Engineer: A tryptophan sits on a loop of our target, an NPCBM/NEW2 domain-containing protein from Sphingobacterium, possibly a single domain of it. How does the minibinder meet that ring?

The target sequence is: MKIYRKELYAHAPSLYKFKLAKKWRKLKIRAALCDGAQKPEGIQFIIHGNGKILSSYNVKPNEQHLFDIDVTDIDDLELFTQDQTGNNYNAWSIWCTPCLIK

The starting binder is: QDLFDEDLEQLAKSLVYKQDGNKKVKEAKIISRKTENNKTKAVIKITTEDGESYAFAIIAERDN

Folding the sequences together gives this model.
């Protein structure tokens, strides 16, 4: 089965790492929960740059959050999601279409 | 030529993915790209060590 999605699939806990190599100025990326996610308390979406938290947000069902972040001088980008209960059953989080801007 | 070819290849090669600490990327490749004006939309396919495949889009853009 082939799946082409616009989203980075990210069942919590999840980690995506990219090397930005200090070549980019801004990151725009949306955070959302899949329709079937059963986490009324939300899922934490955390963005690290060079080992430091750049931004974080707790996204709840039926909510979206747009991260619009300065990534100038960032080499190591990390996109991290985690549930808040220690039970990741149905912790379906997604990162929607990263946009990197020079 | 595409303004972002090397940049997008470097991003794809550098990709690390973990879910529940277990899934590891075997390969990440750009499988398509389309450039229009100042934007390139690239689709990256991730193949994990357990043989699963995911694809997602990333947009590279120059804000002049």
């Amino acid at each position: 089965m082939k799946i082409y999605r616009k989203e980075l699939y990210a069942h919590a806990p999840s980690l995506y790492k990219f090397k930005l190599a200090k070549k980019w100025r801004k990151l725009k990326i949306r955070a959302a929960l899949c329709d079937g996610a059963q986490k009324p308390e939300g899922i934490q979406f955390i963005i690290h740059g060079n080992g430091k938290i750049l931004s974080s947000y707790n996204v709840k069902p039926n909510e979206q959050h747009l991260f619009d972040i300065d990534v100038t001088d960032i080499d190591d980008l990390e996109l991290f999601t985690q549930d808040q209960t220690g039970n990741n059953y149905n912790a379906w989080s997604i990162w929607c279409t990263p946009c990197l801007i020079k | 030529q595409d303004l972002f070819d090397e940049d997008l290849e470097q991003l794809a090669k550098s990709l690390v993915y973990k879910q529940d600490g277990n899934k590891k990327v075997k390969e990440a490749k750009i499988i398509s790209r389309k450039t229009e004006n100042n934007k390139t939309k690239a689709v990256i396919k991730i193949t994990t060590e357990d043989g699963e495949s995911y694809a997602f889009a990333i947009i590279a853009e120059r804000d002049n």

Analyst: Binder F4, D7, L11 and A60 surround it at target W24, while binder strands 1 and 4 pair with target strands. Every structure and binding effect here is computed, not measured.

Engineer: Round 1 is Q10->E. This helix glutamine hydrogen-bonds to the backbone of target K19. Improvement or liability?

Analyst: Neither; it's predicted to be neutral. That bond gives way to a salt bridge with target K23, apparently an even trade. The start remains the parent sequence, our best so far.

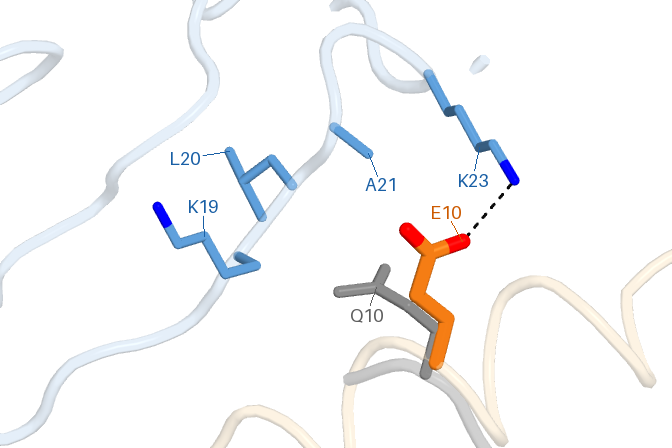
Q10->E near target K19 and K23, with the old side chain gray, the new one orange and target residues blue. These views use one predicted model apiece and draw its polar contacts as dashes; some don't hold up in repeat predictions, and the text doesn't count them.

Engineer: Round 2 is L11->R + D20->N + F56->L + D63->E. On the target, L11 contacts F18, L20, W24 and L100; D20 meets P13; F56 touches L8 and F18; and D63 pairs with R25. Is the variant preferred?

Analyst: No, the parent sequence is predicted to bind far better. The variant has no reliable placement. Arginine in a hydrophobic patch is a plausible culprit, though it isn't tested alone.

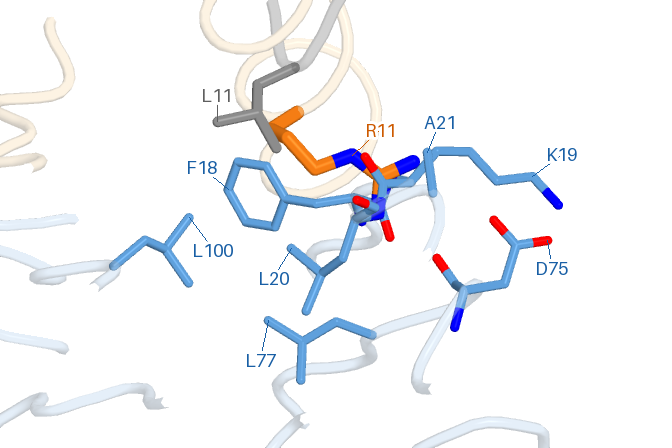
L11->R overlaid on the earlier pose, near target F18, L20 and L100.

Engineer: Round 3 is I31->V + I46->V + T47->S + A55->L. I31 and A55 touch target Y4, A55 bonds to target R5's backbone, and the others contribute little. Does it at least equal the parent sequence?

Analyst: Yes, it's predicted to match, but isn't kept. The Y4 contacts disappear and L55 only grazes target R5 and E7, suggesting this edge is tolerant.

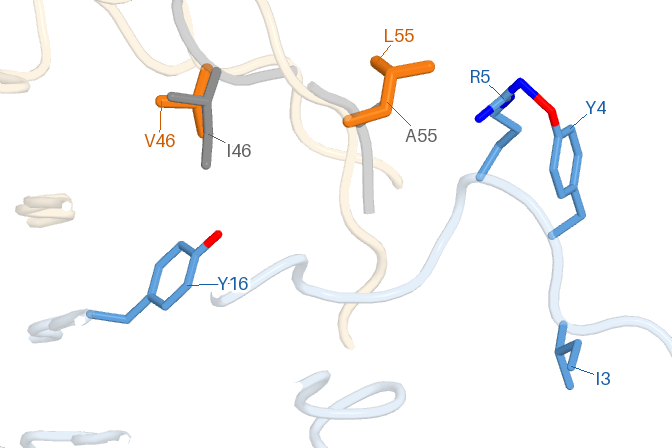
A55->L and I46->V near target Y4, R5 and Y16.

Engineer: Round 4 is V16->E + S53->K + Y54->M + E61->I. V16 lies against target K17 and E61 against target I101, both with backbone bonds; S53 and Y54 hardly engage. Help or harm?

Analyst: It improves predicted binding and becomes the parent sequence. E16 adds a salt bridge with K17, and I61 covers target C99 as well as I101. Both suit their neighbors chemically, but neither can take sole credit.

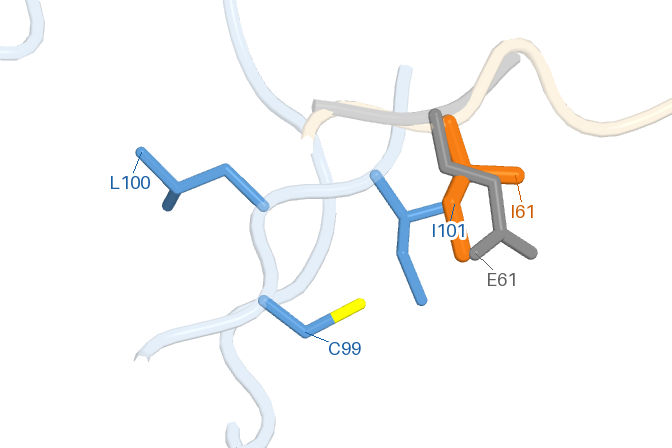
E61->I beside target C99 and I101.

Engineer: Round 5 is F56->N + I61->T. F56 rests on target L8 and F18, I61 on target C99 and I101. Which design is favored?

Analyst: The parent sequence, in the predictions. N56 hydrogen-bonds to target Y9's backbone but leaves F18, and T61 keeps only its backbone bonds. Smaller polar groups probably cover these nonpolar surfaces poorly.

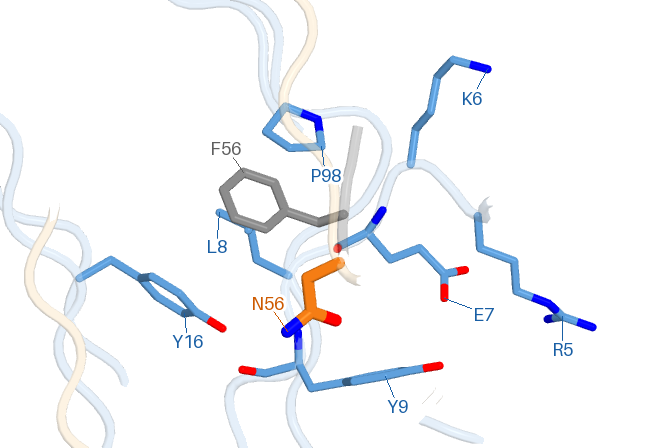
F56->N near target E7, L8 and Y9.

Engineer: Round 6 is A60->L. This strand 4 alanine touches target W24. Does it clear the bar?

Analyst: Yes, it's predicted to surpass the parent sequence, and replaces it. Leucine reaches both W24 and target L100, likely filling space that a methyl group leaves empty.

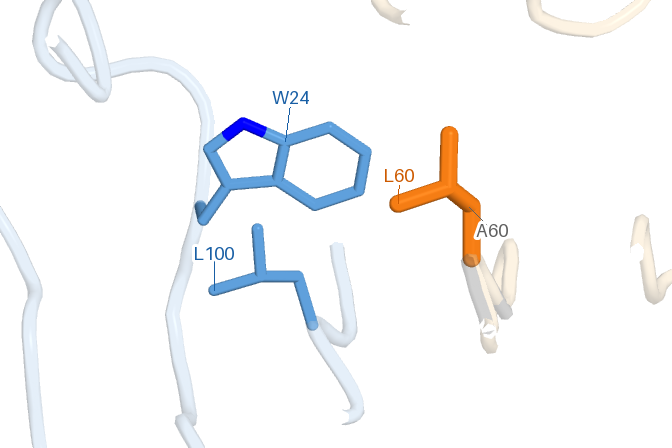
A60->L beside target W24 and L100.

Engineer: Round 7 is E16->I + L60->F. E16 lies along target K17, and L60 against target W24 and L100. Gain or liability?

Analyst: A predicted liability. Both keep their partners, but binder D7 loses W24 and binder L11 loses L100. The ring may crowd them, and removing the charge beside K17 may also cost something.

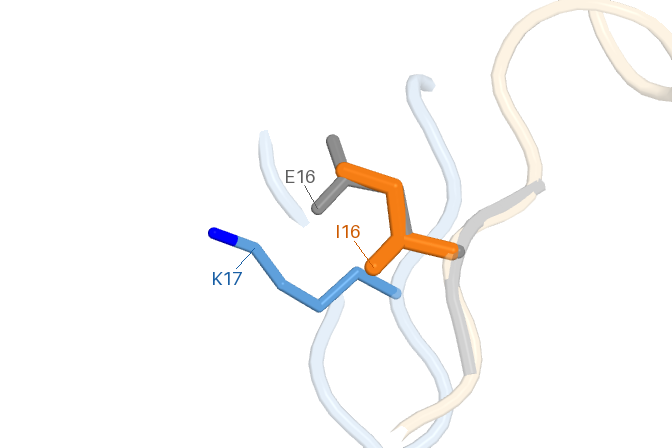
E16->I beside target K17.

Engineer: Round 8 is L11->Y. This helix leucine now contacts target L100. Would tyrosine be preferred?

Analyst: No, predicted binding is far worse. Y11 meets target F18 instead, and binder Q10 loses its bond to target K19. The spot probably needs a compact, nonpolar side chain.

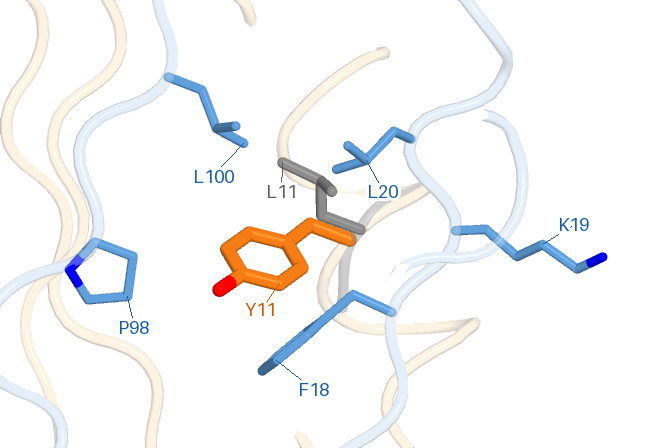
L11->Y near target F18, K19 and L100.

Engineer: Round 9 is F4->K + Q10->R + E16->A + I61->R. On the target, F4 touches W24 and K102, Q10 bonds to K19, E16 meets K17, and I61 covers C99 and I101. Does it hold level?

Analyst: No, it's predicted to fall far short. K4 disengages, A16 keeps just its backbone bond, and R10 and R61 approach target K23 and K28, respectively. Repulsion from this lysine-rich face probably compounds the lost packing.

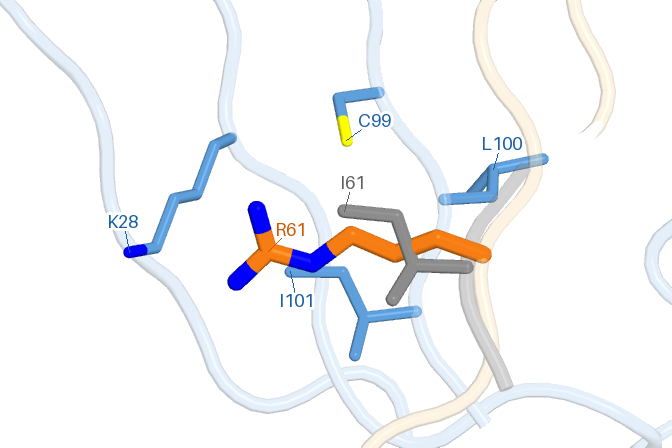
I61->R near target K28, C99 and I101.

Engineer: Round 10 is Y17->M + D63->E. Y17 leans on target Y16, and D63 forms a salt bridge with target R25. Benefit or burden?

Analyst: A predicted benefit, making this the parent sequence. Both keep their partners, so their own contacts don't explain it. Binder Q19 gains hydrogen bonds to target S14 and Y9's backbone, which may contribute.

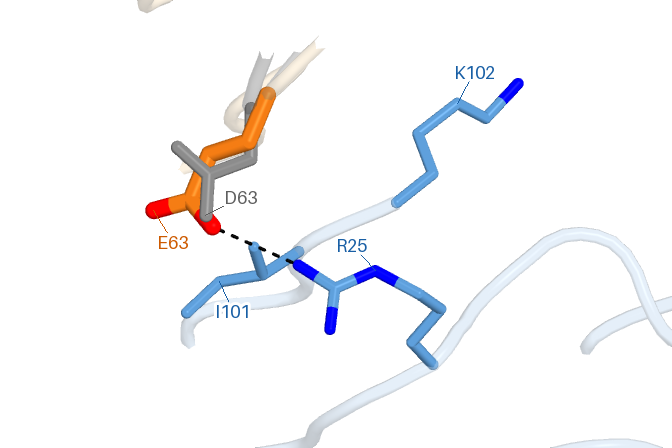
D63->E near target R25, I101 and K102.

Engineer: Round 11 is D7->E. This helix aspartate touches target W24 and bridges target K23 and K102. Is either design favored?

Analyst: No, they're predicted to bind similarly, so the parent sequence stays. E7 on the binder loses K23 but retains W24 and K102, which seems sufficient.

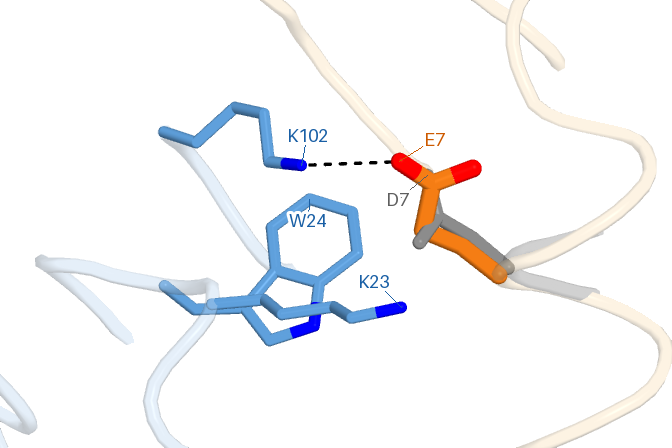
D7->E near target K23, W24 and K102.

Engineer: Round 12 is K18->E + V43->I + L60->A + R62->F. Their target partners are, in order, L15's backbone, K6, W24 with L100, and K102. Does the variant measure up?

Analyst: No, it falls short in the predictions. E18 adds packing on target L15 and F62 removes a like-charge pairing, but I43 loses K6 and A60 loses L100. Undoing round 6 likely contributes.

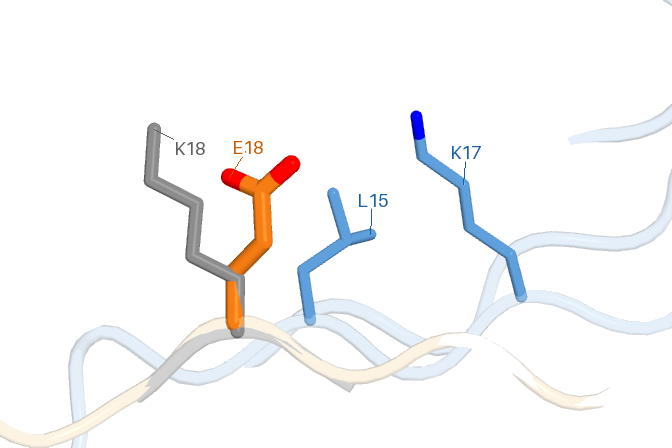
K18->E near target L15 and K17.

Engineer: Round 13 is L60->I, again at the leucine touching target W24 and L100. Improvement or liability?

Analyst: A predicted liability. Isoleucine keeps only W24, and binder F4 loses that ring. The two side chains are the same size, so shape probably matters: isoleucine branches closer to the backbone.

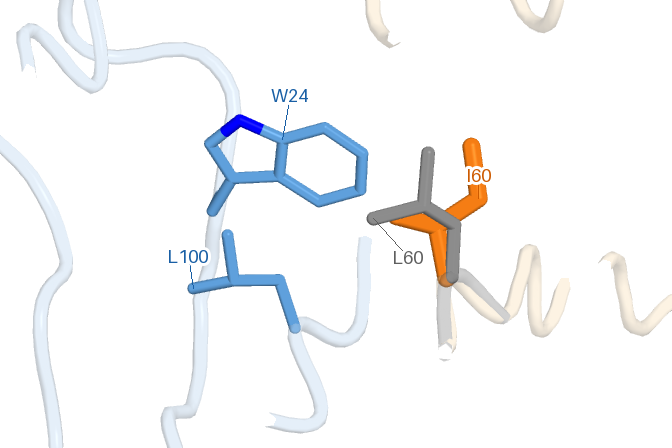
L60->I beside target W24 and L100.

Engineer: Round 14 is Q19->E + R62->L. Q19 hydrogen-bonds to target S14 and the backbones of Y9 and H11; R62 sits against target K102. Is this variant preferred?

Analyst: No, the parent sequence is predicted to bind better. L62 still touches K102, but of the hydrogen bonds E19 keeps only H11. Glutamate lacks glutamine's amide donor, which may outweigh any relief of repulsion.

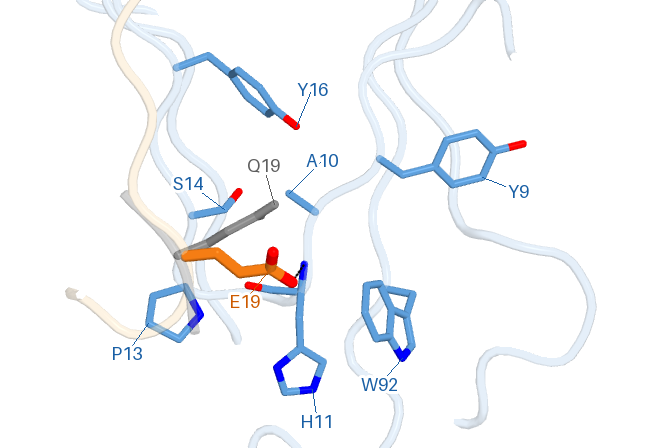
Q19->E near target Y9, H11 and S14.

Engineer: Round 15 is Q10->M + L15->D + E16->I + F56->M. Q10 bonds to target K19, binder L15 touches target F18, E16 pairs with target K17, and F56 spans target E7, L8, F18 and P98. Is it at least as good?

Analyst: No, predicted binding drops steeply. The K19 bond and K17 salt bridge vanish, D15 leaves F18, and M56 keeps only L8 and F18. Strand 1 loses backbone bonds too, suggesting it peels away.

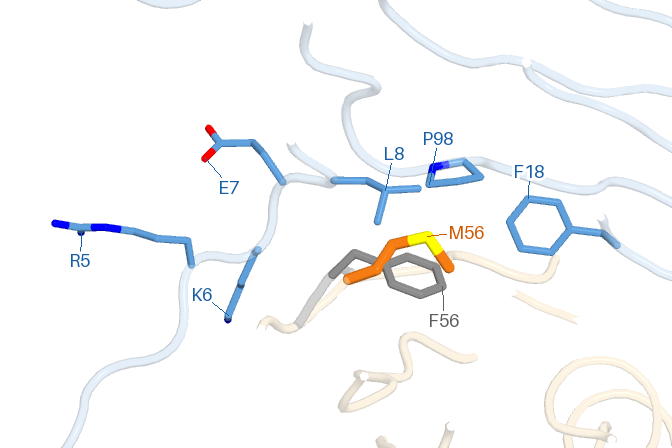
F56->M near target E7, L8, F18 and P98.

Engineer: Round 16 is K18->L + F56->K + I59->W + R62->E. On the target, K18 bonds to L15's backbone, F56 covers the patch around L8, I59 touches T97 and C99, and R62 meets K102. Help or harm?

Analyst: Considerable predicted harm. L18 and W59 keep their partners, but E62 loses contact and K56 leaves target F18 and P98. Losing the phenylalanine may matter, though four mutations obscure the cause.

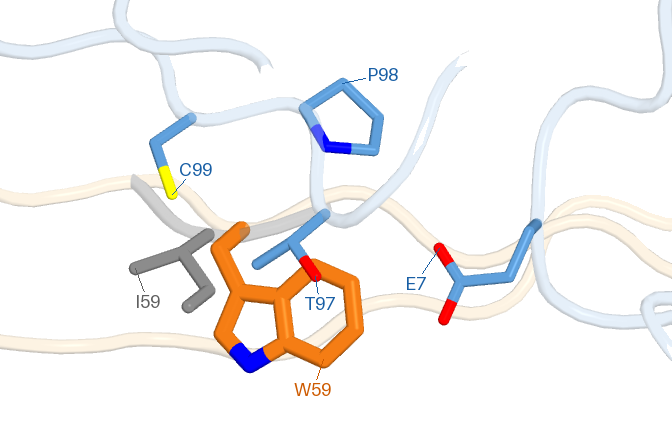
I59->W near target T97, P98 and C99.

Engineer: Which design comes out best?

Analyst: The one from round 10, predicted to bind far better than the start. It carries V16->E + Y17->M + S53->K + Y54->M + A60->L + E61->I + D63->E.

Its sequence is: QDLFDEDLEQLAKSLEMKQDGNKKVKEAKIISRKTENNKTKAVIKITTEDGEKMAFAIILIREN

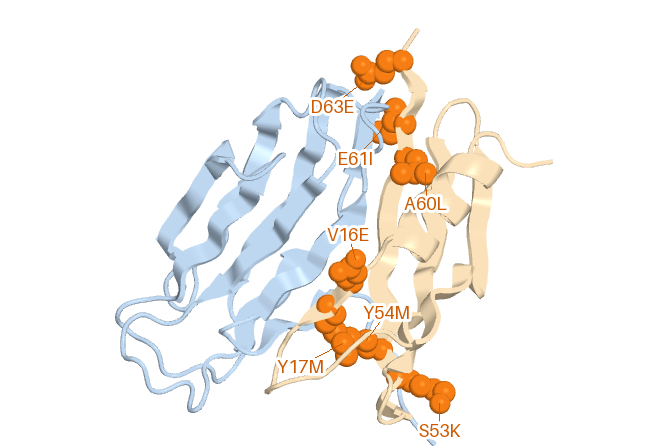
The final complex, with the target pale blue, the binder pale orange and changed side chains as orange spheres.

Engineer: So what does this target want?

Analyst: The predictions favor two paired binder strands backed by well-fitted hydrophobic side chains. The firmest evidence, from single mutations, is for leucine at binder 11 and 60, both against target L100, with 60 also on W24. Combined mutations suggest keeping F56 on target L8 and F18, and I61 on target C99 and I101.

Around that core, they favor acids at binder 7, 16 and 63, facing target K102, K17 and R25, and glutamine at 19 for hydrogen bonds. Avoid tyrosine at 11 and alanine or isoleucine at 60. Be wary of replacing F56, putting charges into hydrophobic patches, or adding positive residues beside the target's lysines.